The target is a bacterial DUF4237 domain-containing protein.

Target sequence: MSMFSRLFGGGGRSVAPLPYPPMSPEGLAARWVRWVAGIGPVRNPVGDDSGLYADINQPDDVWFLAGTFGDNAERSCPVPAGRPLFFPAFNMWHWPAQGPPSSMPHAFGTLLVDGRPYELDVIATPIPFEVAGAALNPVTRTKARIPTTVWGIWRKLDPLPPGPHVVQFSGGDGHGFTVNVTYHLMVA

Starting minibinder sequence: MPLSYPNYKRARKLAKEVVEDEGLDVDDEEAMEVAIEVAYKYVDKGGDDDEVREKVKEVLRKRR

Predicted complex (target, then binder):
């Protein structure tokens, strides 16, 4: 398998390069969606009750954290030192997409890192990007190439210092769907 | 709300219950993927929990 296929395709078919710089807000959001879509239903980090599968398919330049399917989760995992973190308190996928996602003005999010509150950012992908995920993945459920957008409430954290940290985030759509996640990280 | 999340979540839950009830390992990725695929198919068709569990049980028993 070529290096370029791994960089752009994740666990699925080759897809067109992202229409965003990879460390831009939109690029990170799109990469996060591809990360989740690249993992099947058994070991997907969105459904991971304990954090056992947190390291699957992580890139080397950022460490993704996952929300849930609308449940509360408490997860423990190691994180390599020097990695910025990126994750949504809330996000919504749309596919097949032909244009920018709708904004969701009633959506909300909160974030505590080691008990201290942090601001979150609204990030959307106005240009659709291709997703070709694992079979039965929670985003598209299919390996086919599908144009996709995401809208969400996200944070990128600079790398945390070595040692234990607690990252706790919550969010929802304002209409009854909620997420509440606590990550116990060991940074080394 | 993401499309199909309630159905996807329900399918995973029912599949896991049947895998456990049949004495199989929930960390067996192959067994769990088969269970989830069948569960999702019948959840998506409007099956109730008992119907979905029976269909999952049928497929798991054929694999033995």
């Amino acid at each position: 398998m070529s290096m370029f296929s791994r960089l752009f395709g994740g666990g699925g078919r080759s897809v067109a390069p992202l229409p965003y710089p990879p460390m831009s807000p939109e690029g990170l959001a799109a990469r996060w969606v591809r990360w989740v879509a690249g993992i099947g239903p058994v070991r997907n980090p969105v459904g991971d009750d304990s954090g056992l599968y947190a390291d699957i398919n992580q890139p080397d330049d950022v460490w993704f954290l996952a929300g849930t399917f609308g449940d509360n989760a408490e997860r423990s995992c190691p994180v390599p030192a020097g990695r910025p973190l990126f994750f949504p308190a809330f996000n919504m996928w749309h596919w097949p997409a032909q244009g920018p996602p709708s904004s969701m003005p009633h959506a909300f999010g909160t974030l505590l890192v080691d008990g201290r509150p942090y601001e979150l950012d609204v990030i959307a992908t106005p240009i659709p990007f291709e997703v070709a995920g694992a079979a039965l993945n929670p985003v598209t459920r299919t390996k086919a190439r599908i144009p996709t957008t995401v809208w969400g409430i996200w944070r990128k954290l600079d790398p945390l210092p070595p040692g234990p940290h607690v990252v706790q985030f919550s969010g929802g759509d304002g209409h009854g769907f909620t997420v509440n996640v606590t990550y116990h990280l060991m940074v080394a | 709300m993401p499309l199909s999340y309630p159905n996807y979540k329900r399918a995973r839950k029912l599949a896991k219950e049947v895998v456990e009830d049949e004495g199989l390992d929930v960390d067996d990725e192959e067994a769990m993927e088969v269970a989830i695929e069948v569960a999702y198919k019948y959840v998506d068709k409007g099956g109730d929990d008992d119907e979905v569990r029976e269909k999952v049980k049928e497929v798991l028993r054929k694999r033995r």

Every structure and change in binding described here is a computed prediction, not a measurement.

The first design puts tryptophan in place of Glu29, a residue of binder helix 2 that lies against target Val42 and forms a salt bridge with target Arg43. The change is predicted to hurt binding severely. No reliable pose emerges, so lost charge pairing and added bulk are only possible causes. The starting sequence remains the working design.

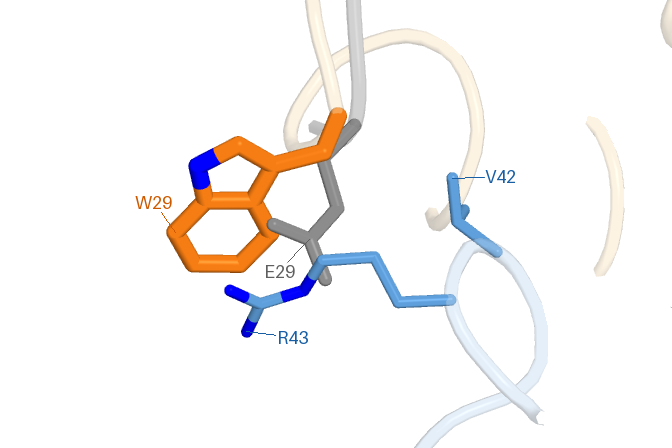
Tryptophan in place of Glu29 near target Val42 and Arg43, with the old side chain gray, the new one orange and target residues blue. Only one of the repeated predictions is pictured each time, with dashes for its possible hydrogen bonds; the discussion ignores those that don't recur across predictions.

Next comes histidine in place of Tyr8, which reaches from binder helix 1 to target Phe69, Asn137, Pro138 and Arg141 and hydrogen-bonds to the Leu136 backbone. The predicted effect on binding is negative, and the edit is dropped. Histidine keeps only Phe69 and Pro138, probably because it lacks tyrosine's reach. Target Arg141 also trades its hydrogen bond with binder Tyr40 for a salt bridge with binder Asp44.

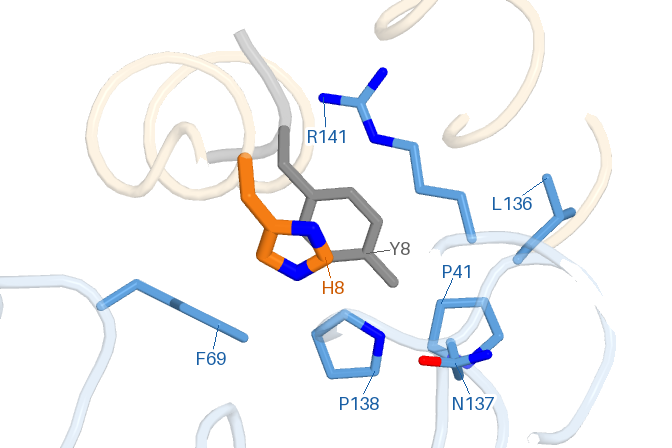
Histidine in place of Tyr8, with target Phe69, Leu136, Asn137, Pro138 and Arg141.

Histidine in place of Glu29 revisits the binder's contact with target Val42 and Arg43. It renders the binder less potent in the prediction and is discarded. Histidine touches both residues and adds a hydrogen bond to target Tyr53, but the salt bridge is gone. Together with the tryptophan result, this suggests that negative charge matters beside Arg43.

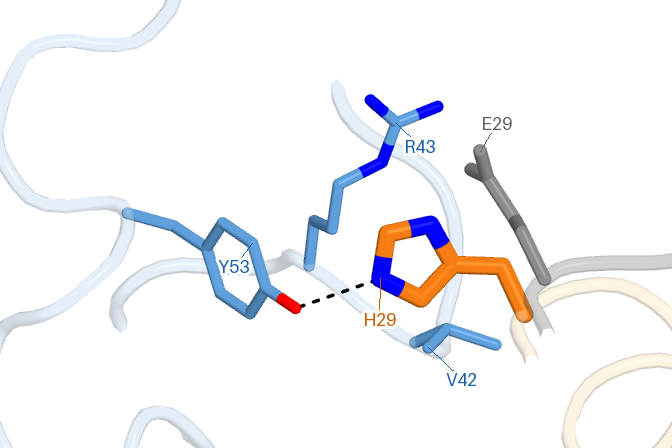
Histidine in place of Glu29, with target Val42, Arg43 and Tyr53.

Another design has aspartate in place of Arg12, a helix 1 residue that hydrogen-bonds to the backbone of target Pro41 and rests on Phe69. This edit strongly disfavors predicted binding and is not kept. The binder has no dependable pose, but a short, acidic side chain is plausibly a poor partner for backbone carbonyls, which need a hydrogen-bond donor.

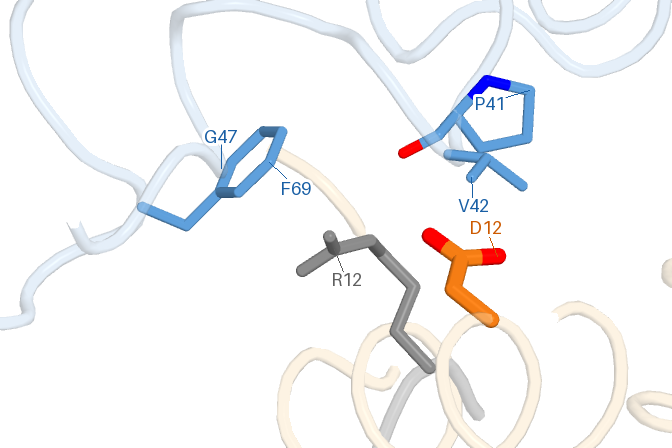
Aspartate in place of Arg12, with target Pro41, Val42, Gly47 and Phe69.

Two edits come together: glutamate in place of Pro2, which touches target Met92 from the binder's N-terminal loop, and arginine in place of Tyr5, which meets target Phe69, Trp93 and Phe177 from helix 1. The pair is about neutral for predicted binding, so the working design stands. Neither new residue holds a lasting contact, suggesting that the old ones contribute little in this pose.

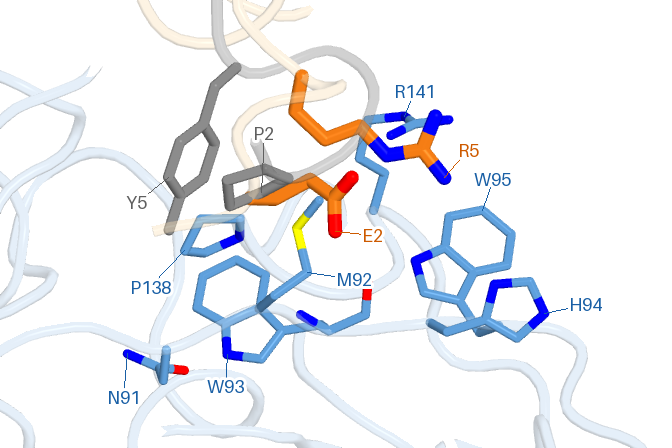
Arginine in place of Tyr5 and glutamate in place of Pro2, with target Met92, Trp93 and Trp95.

Arginine in place of Met1 alters a terminal binder residue that only grazes target Met92 and Phe177. The computed effect on binding is essentially neutral, and Met1 stays. Arginine finds no consistent partner, as might be expected at a loose chain end.

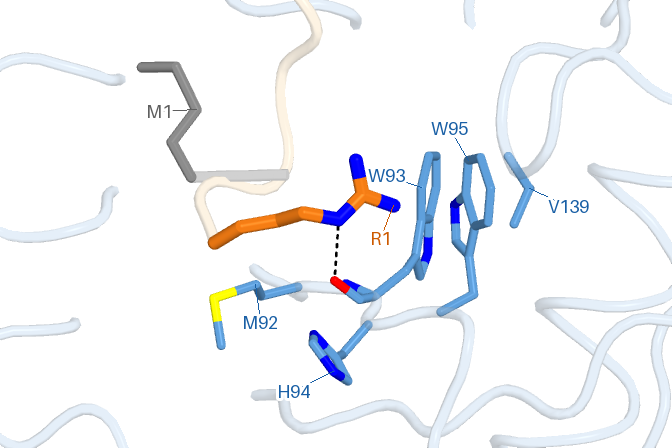
Arginine in place of Met1, with the old binder laid onto the new pose near target Met92, Trp93 and Trp95.

The next design combines glutamine in place of Ser4, which hydrogen-bonds from helix 1 to target Arg141, with isoleucine in place of Glu37, which lies on target Leu136 from helix 2. Together they render the binder less potent in the model, and both are dropped. Gln4 only brushes Trp93, Trp95 and Arg141, while Ile37 keeps Leu136 and binder Tyr8 now lies against it too. The lost hydrogen bond may matter, but neither edit is tested alone.

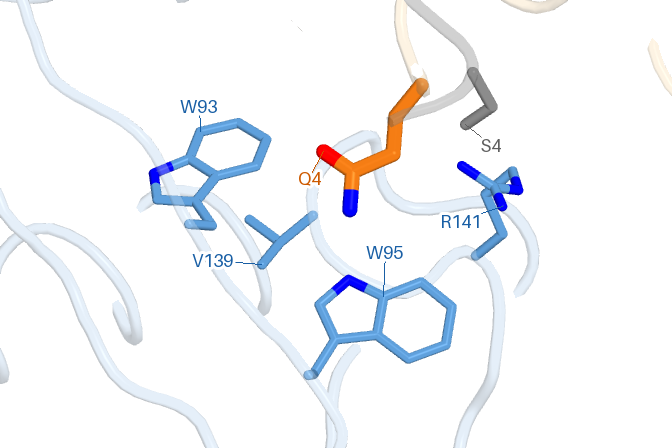
Glutamine in place of Ser4, with target Trp93, Trp95, Val139 and Arg141.

Leucine in place of Glu33 changes a helix 2 residue in only faint contact with target Val42 and Leu136. The edit favors predicted binding and enters the working design. Leucine settles against Pro41, Val42 and Leu136, a nonpolar patch that likely suits it better than a carboxylate. The pose also shifts. Binder Tyr8 leaves Asn137 and Arg141 and moves its backbone hydrogen bond from Leu136 to Pro41, while binder Arg12 adds bonds to the Val42 and Gly47 backbone.

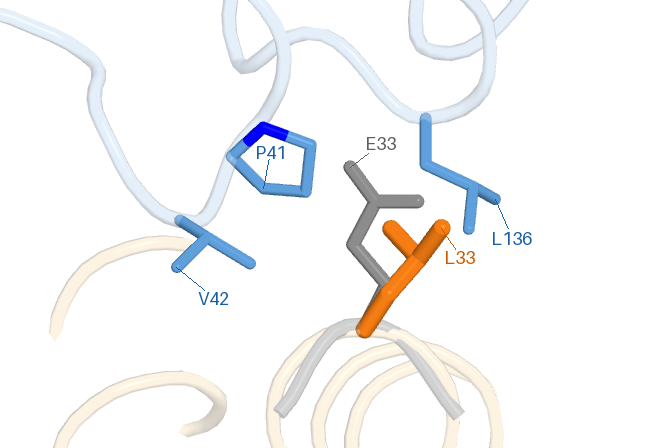
Leucine in place of Glu33, with target Pro41, Val42 and Leu136.

On that background comes leucine in place of Ser4, which now just skims target Pro138, Val139 and Arg141, along with glycine in place of Ala39, a helix 2 residue with no regular target contact. The combined change is predicted to help binding, and both edits are carried forward. Leu4 lies against target Trp95, binder Met1 gains Met92, and Gly39 stays clear of the target. Added nonpolar contact is a plausible reason, though the credit cannot be assigned to either edit.

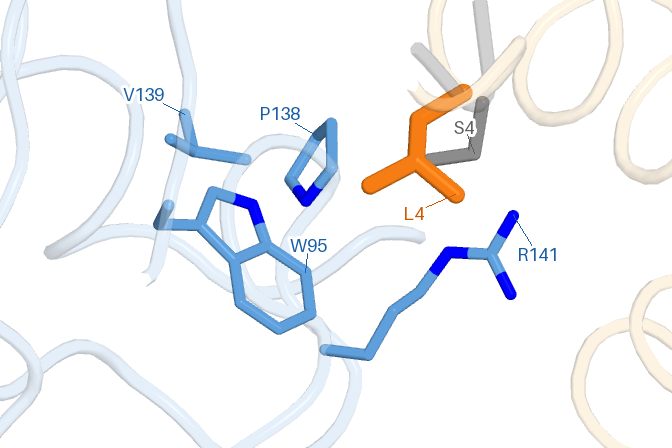
Leucine in place of Ser4, with target Trp95, Pro138, Val139 and Arg141.

Methionine in place of Tyr40 changes a helix 2 residue that rests on target Leu136 and Arg141 and hydrogen-bonds to the Leu136 backbone. The modelled effect on binding is negative, so Tyr40 stays. Methionine touches both residues but cannot make the bond, a likely cost. Binder Tyr8 returns to Leu136 and Asn137, giving up Gly47 and its bond to Pro41, and binder Arg12 loses its bond to Val42.

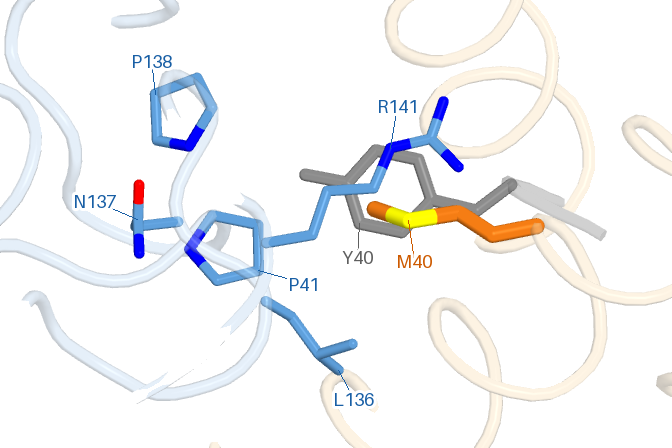
Methionine in place of Tyr40, with target Pro41, Leu136, Pro138 and Arg141.

Alanine in place of Leu33 shortens the binder side chain lying on target Pro41, Val42 and Leu136. It is predicted to render the binder far less potent and is rejected. Alanine hardly reaches Pro41 and Leu136, and binder Ile36 loses Val42. Leucine's advantage therefore seems to come from filling the patch, beyond simply removing a charge.

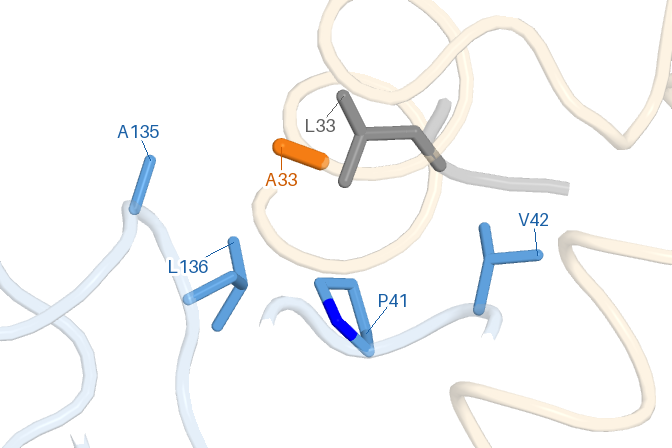
Alanine in place of Leu33, with target Pro41, Val42 and Leu136.

Tyrosine in place of Leu4 changes the binder residue resting on target Trp95. The edit has a roughly neutral influence on predicted binding, and leucine is retained. Tyrosine lies on Arg141 instead, while binder Met1 loses Met92 and binder Tyr8 loses Phe69. The new contact may offset these losses, or they may count for little.

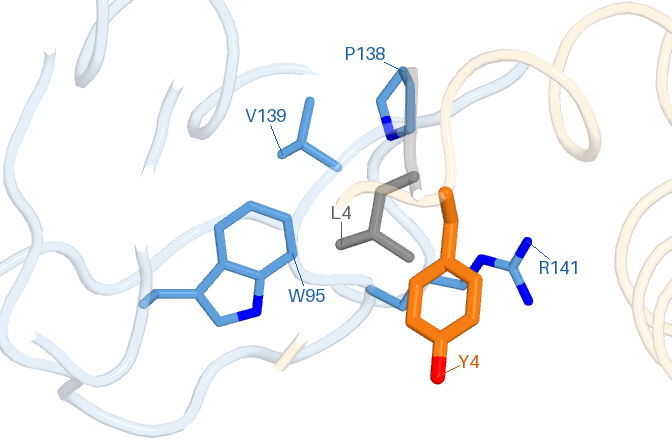
Tyrosine in place of Leu4, with target Trp95, Pro138, Val139 and Arg141.

Phenylalanine in place of Leu4 tests the same contact with target Trp95. The change is about neutral for computed binding, leaving the working design as it is. Phenylalanine makes no persistent contact, and binder Tyr8 again loses Phe69. Contact with Trp95 thus looks dispensable, which weakens it as an explanation for the earlier gain.

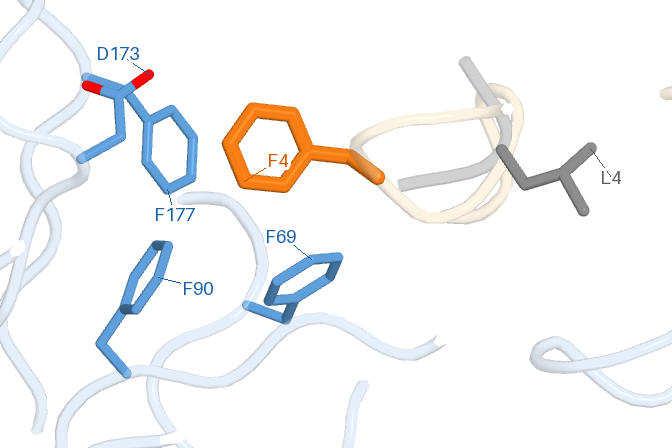
Phenylalanine in place of Leu4, with the old binder laid onto the new pose and target Phe69, Phe90, Asp173 and Phe177 drawn.

A further design pairs tryptophan in place of Tyr5, which touches target Phe69 and Trp93, with phenylalanine in place of Tyr8, which meets target Pro41, Gly47, Phe69 and Pro138 and hydrogen-bonds to the Pro41 backbone. The predicted effect on binding is strongly negative, and neither edit is kept. Trp5 holds the old contacts and adds Phe177, while Phe8 loses Gly47 and the hydrogen bond. Binder Met1 and Ile36 also lose Met92 and Val42, respectively. The missing Tyr8 hydroxyl is a reasonable suspect, consistent with the histidine result, but tryptophan's bulk may contribute.

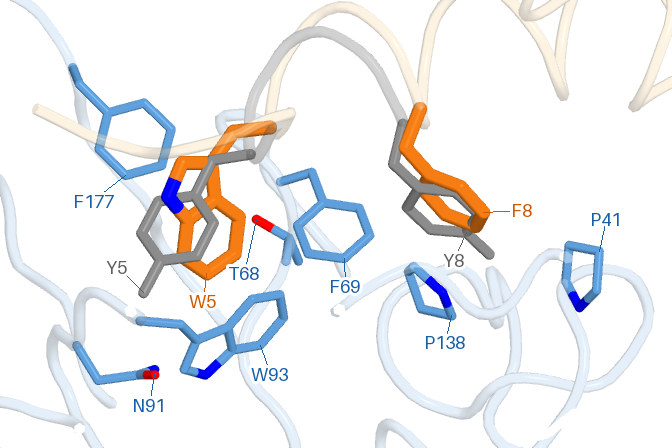
Phenylalanine in place of Tyr8 and tryptophan in place of Tyr5, with target Pro41, Phe69, Trp93, Pro138 and Phe177.

Lysine in place of Arg12 changes the binder's donor to the backbone of target Pro41, Val42 and Gly47. It is predicted to render the binder more potent and joins the working design. Lysine keeps the bonds to Val42 and Gly47. Binder Tyr5 leaves Trp93, meets Val46 and bonds to its backbone; the Leu4 backbone bonds to target Arg141; and Tyr8 loses Phe69. The smaller charged tip may let helix 1 seat better while supplying the donor that aspartate lacks.

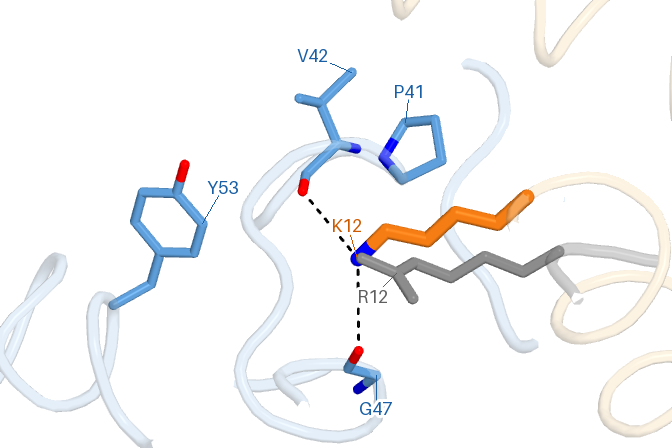
Lysine in place of Arg12, with target Pro41, Val42, Gly47 and Tyr53.

This design is the best overall, carrying Leu4, Lys12, Leu33 and Gly39. Its interface is confidently modelled, and its predicted binding is far better than that of the starting sequence.

Final sequence: MPLLYPNYKRAKKLAKEVVEDEGLDVDDEEAMLVAIEVGYKYVDKGGDDDEVREKVKEVLRKRR

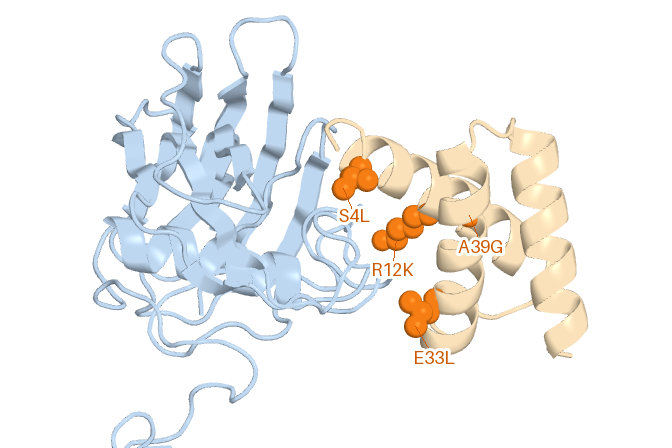
The final complex, with the target pale blue, the binder pale orange and side chains that differ from the start as orange spheres.

The predictions favor a binder that covers the nonpolar patch at target Pro41, Val42 and Leu136 and hydrogen-bonds to the surrounding loop backbone. Binder position 33 needs a hydrophobic side chain of about leucine's size, flanked by Met32 and Ile36. Tyrosine is preferred at positions 8 and 40, bonding to the Pro41 and Leu136 backbone respectively. Position 12 suits a long, positively charged donor, with lysine ahead of arginine, and position 29 suits glutamate opposite target Arg43. Binder Lys9 pairs with target Asp49 and Asp71, and binder Asp44 with target Arg141, though neither position is varied.

The binder's N-terminal end appears more forgiving, although Tyr5 gains contacts in the final pose and is not retested there. The edits to avoid, according to the predictions, are an acid at position 12, tryptophan or histidine at 29, a small or acidic residue at 33, and replacements that remove the hydroxyl at 8 or 40.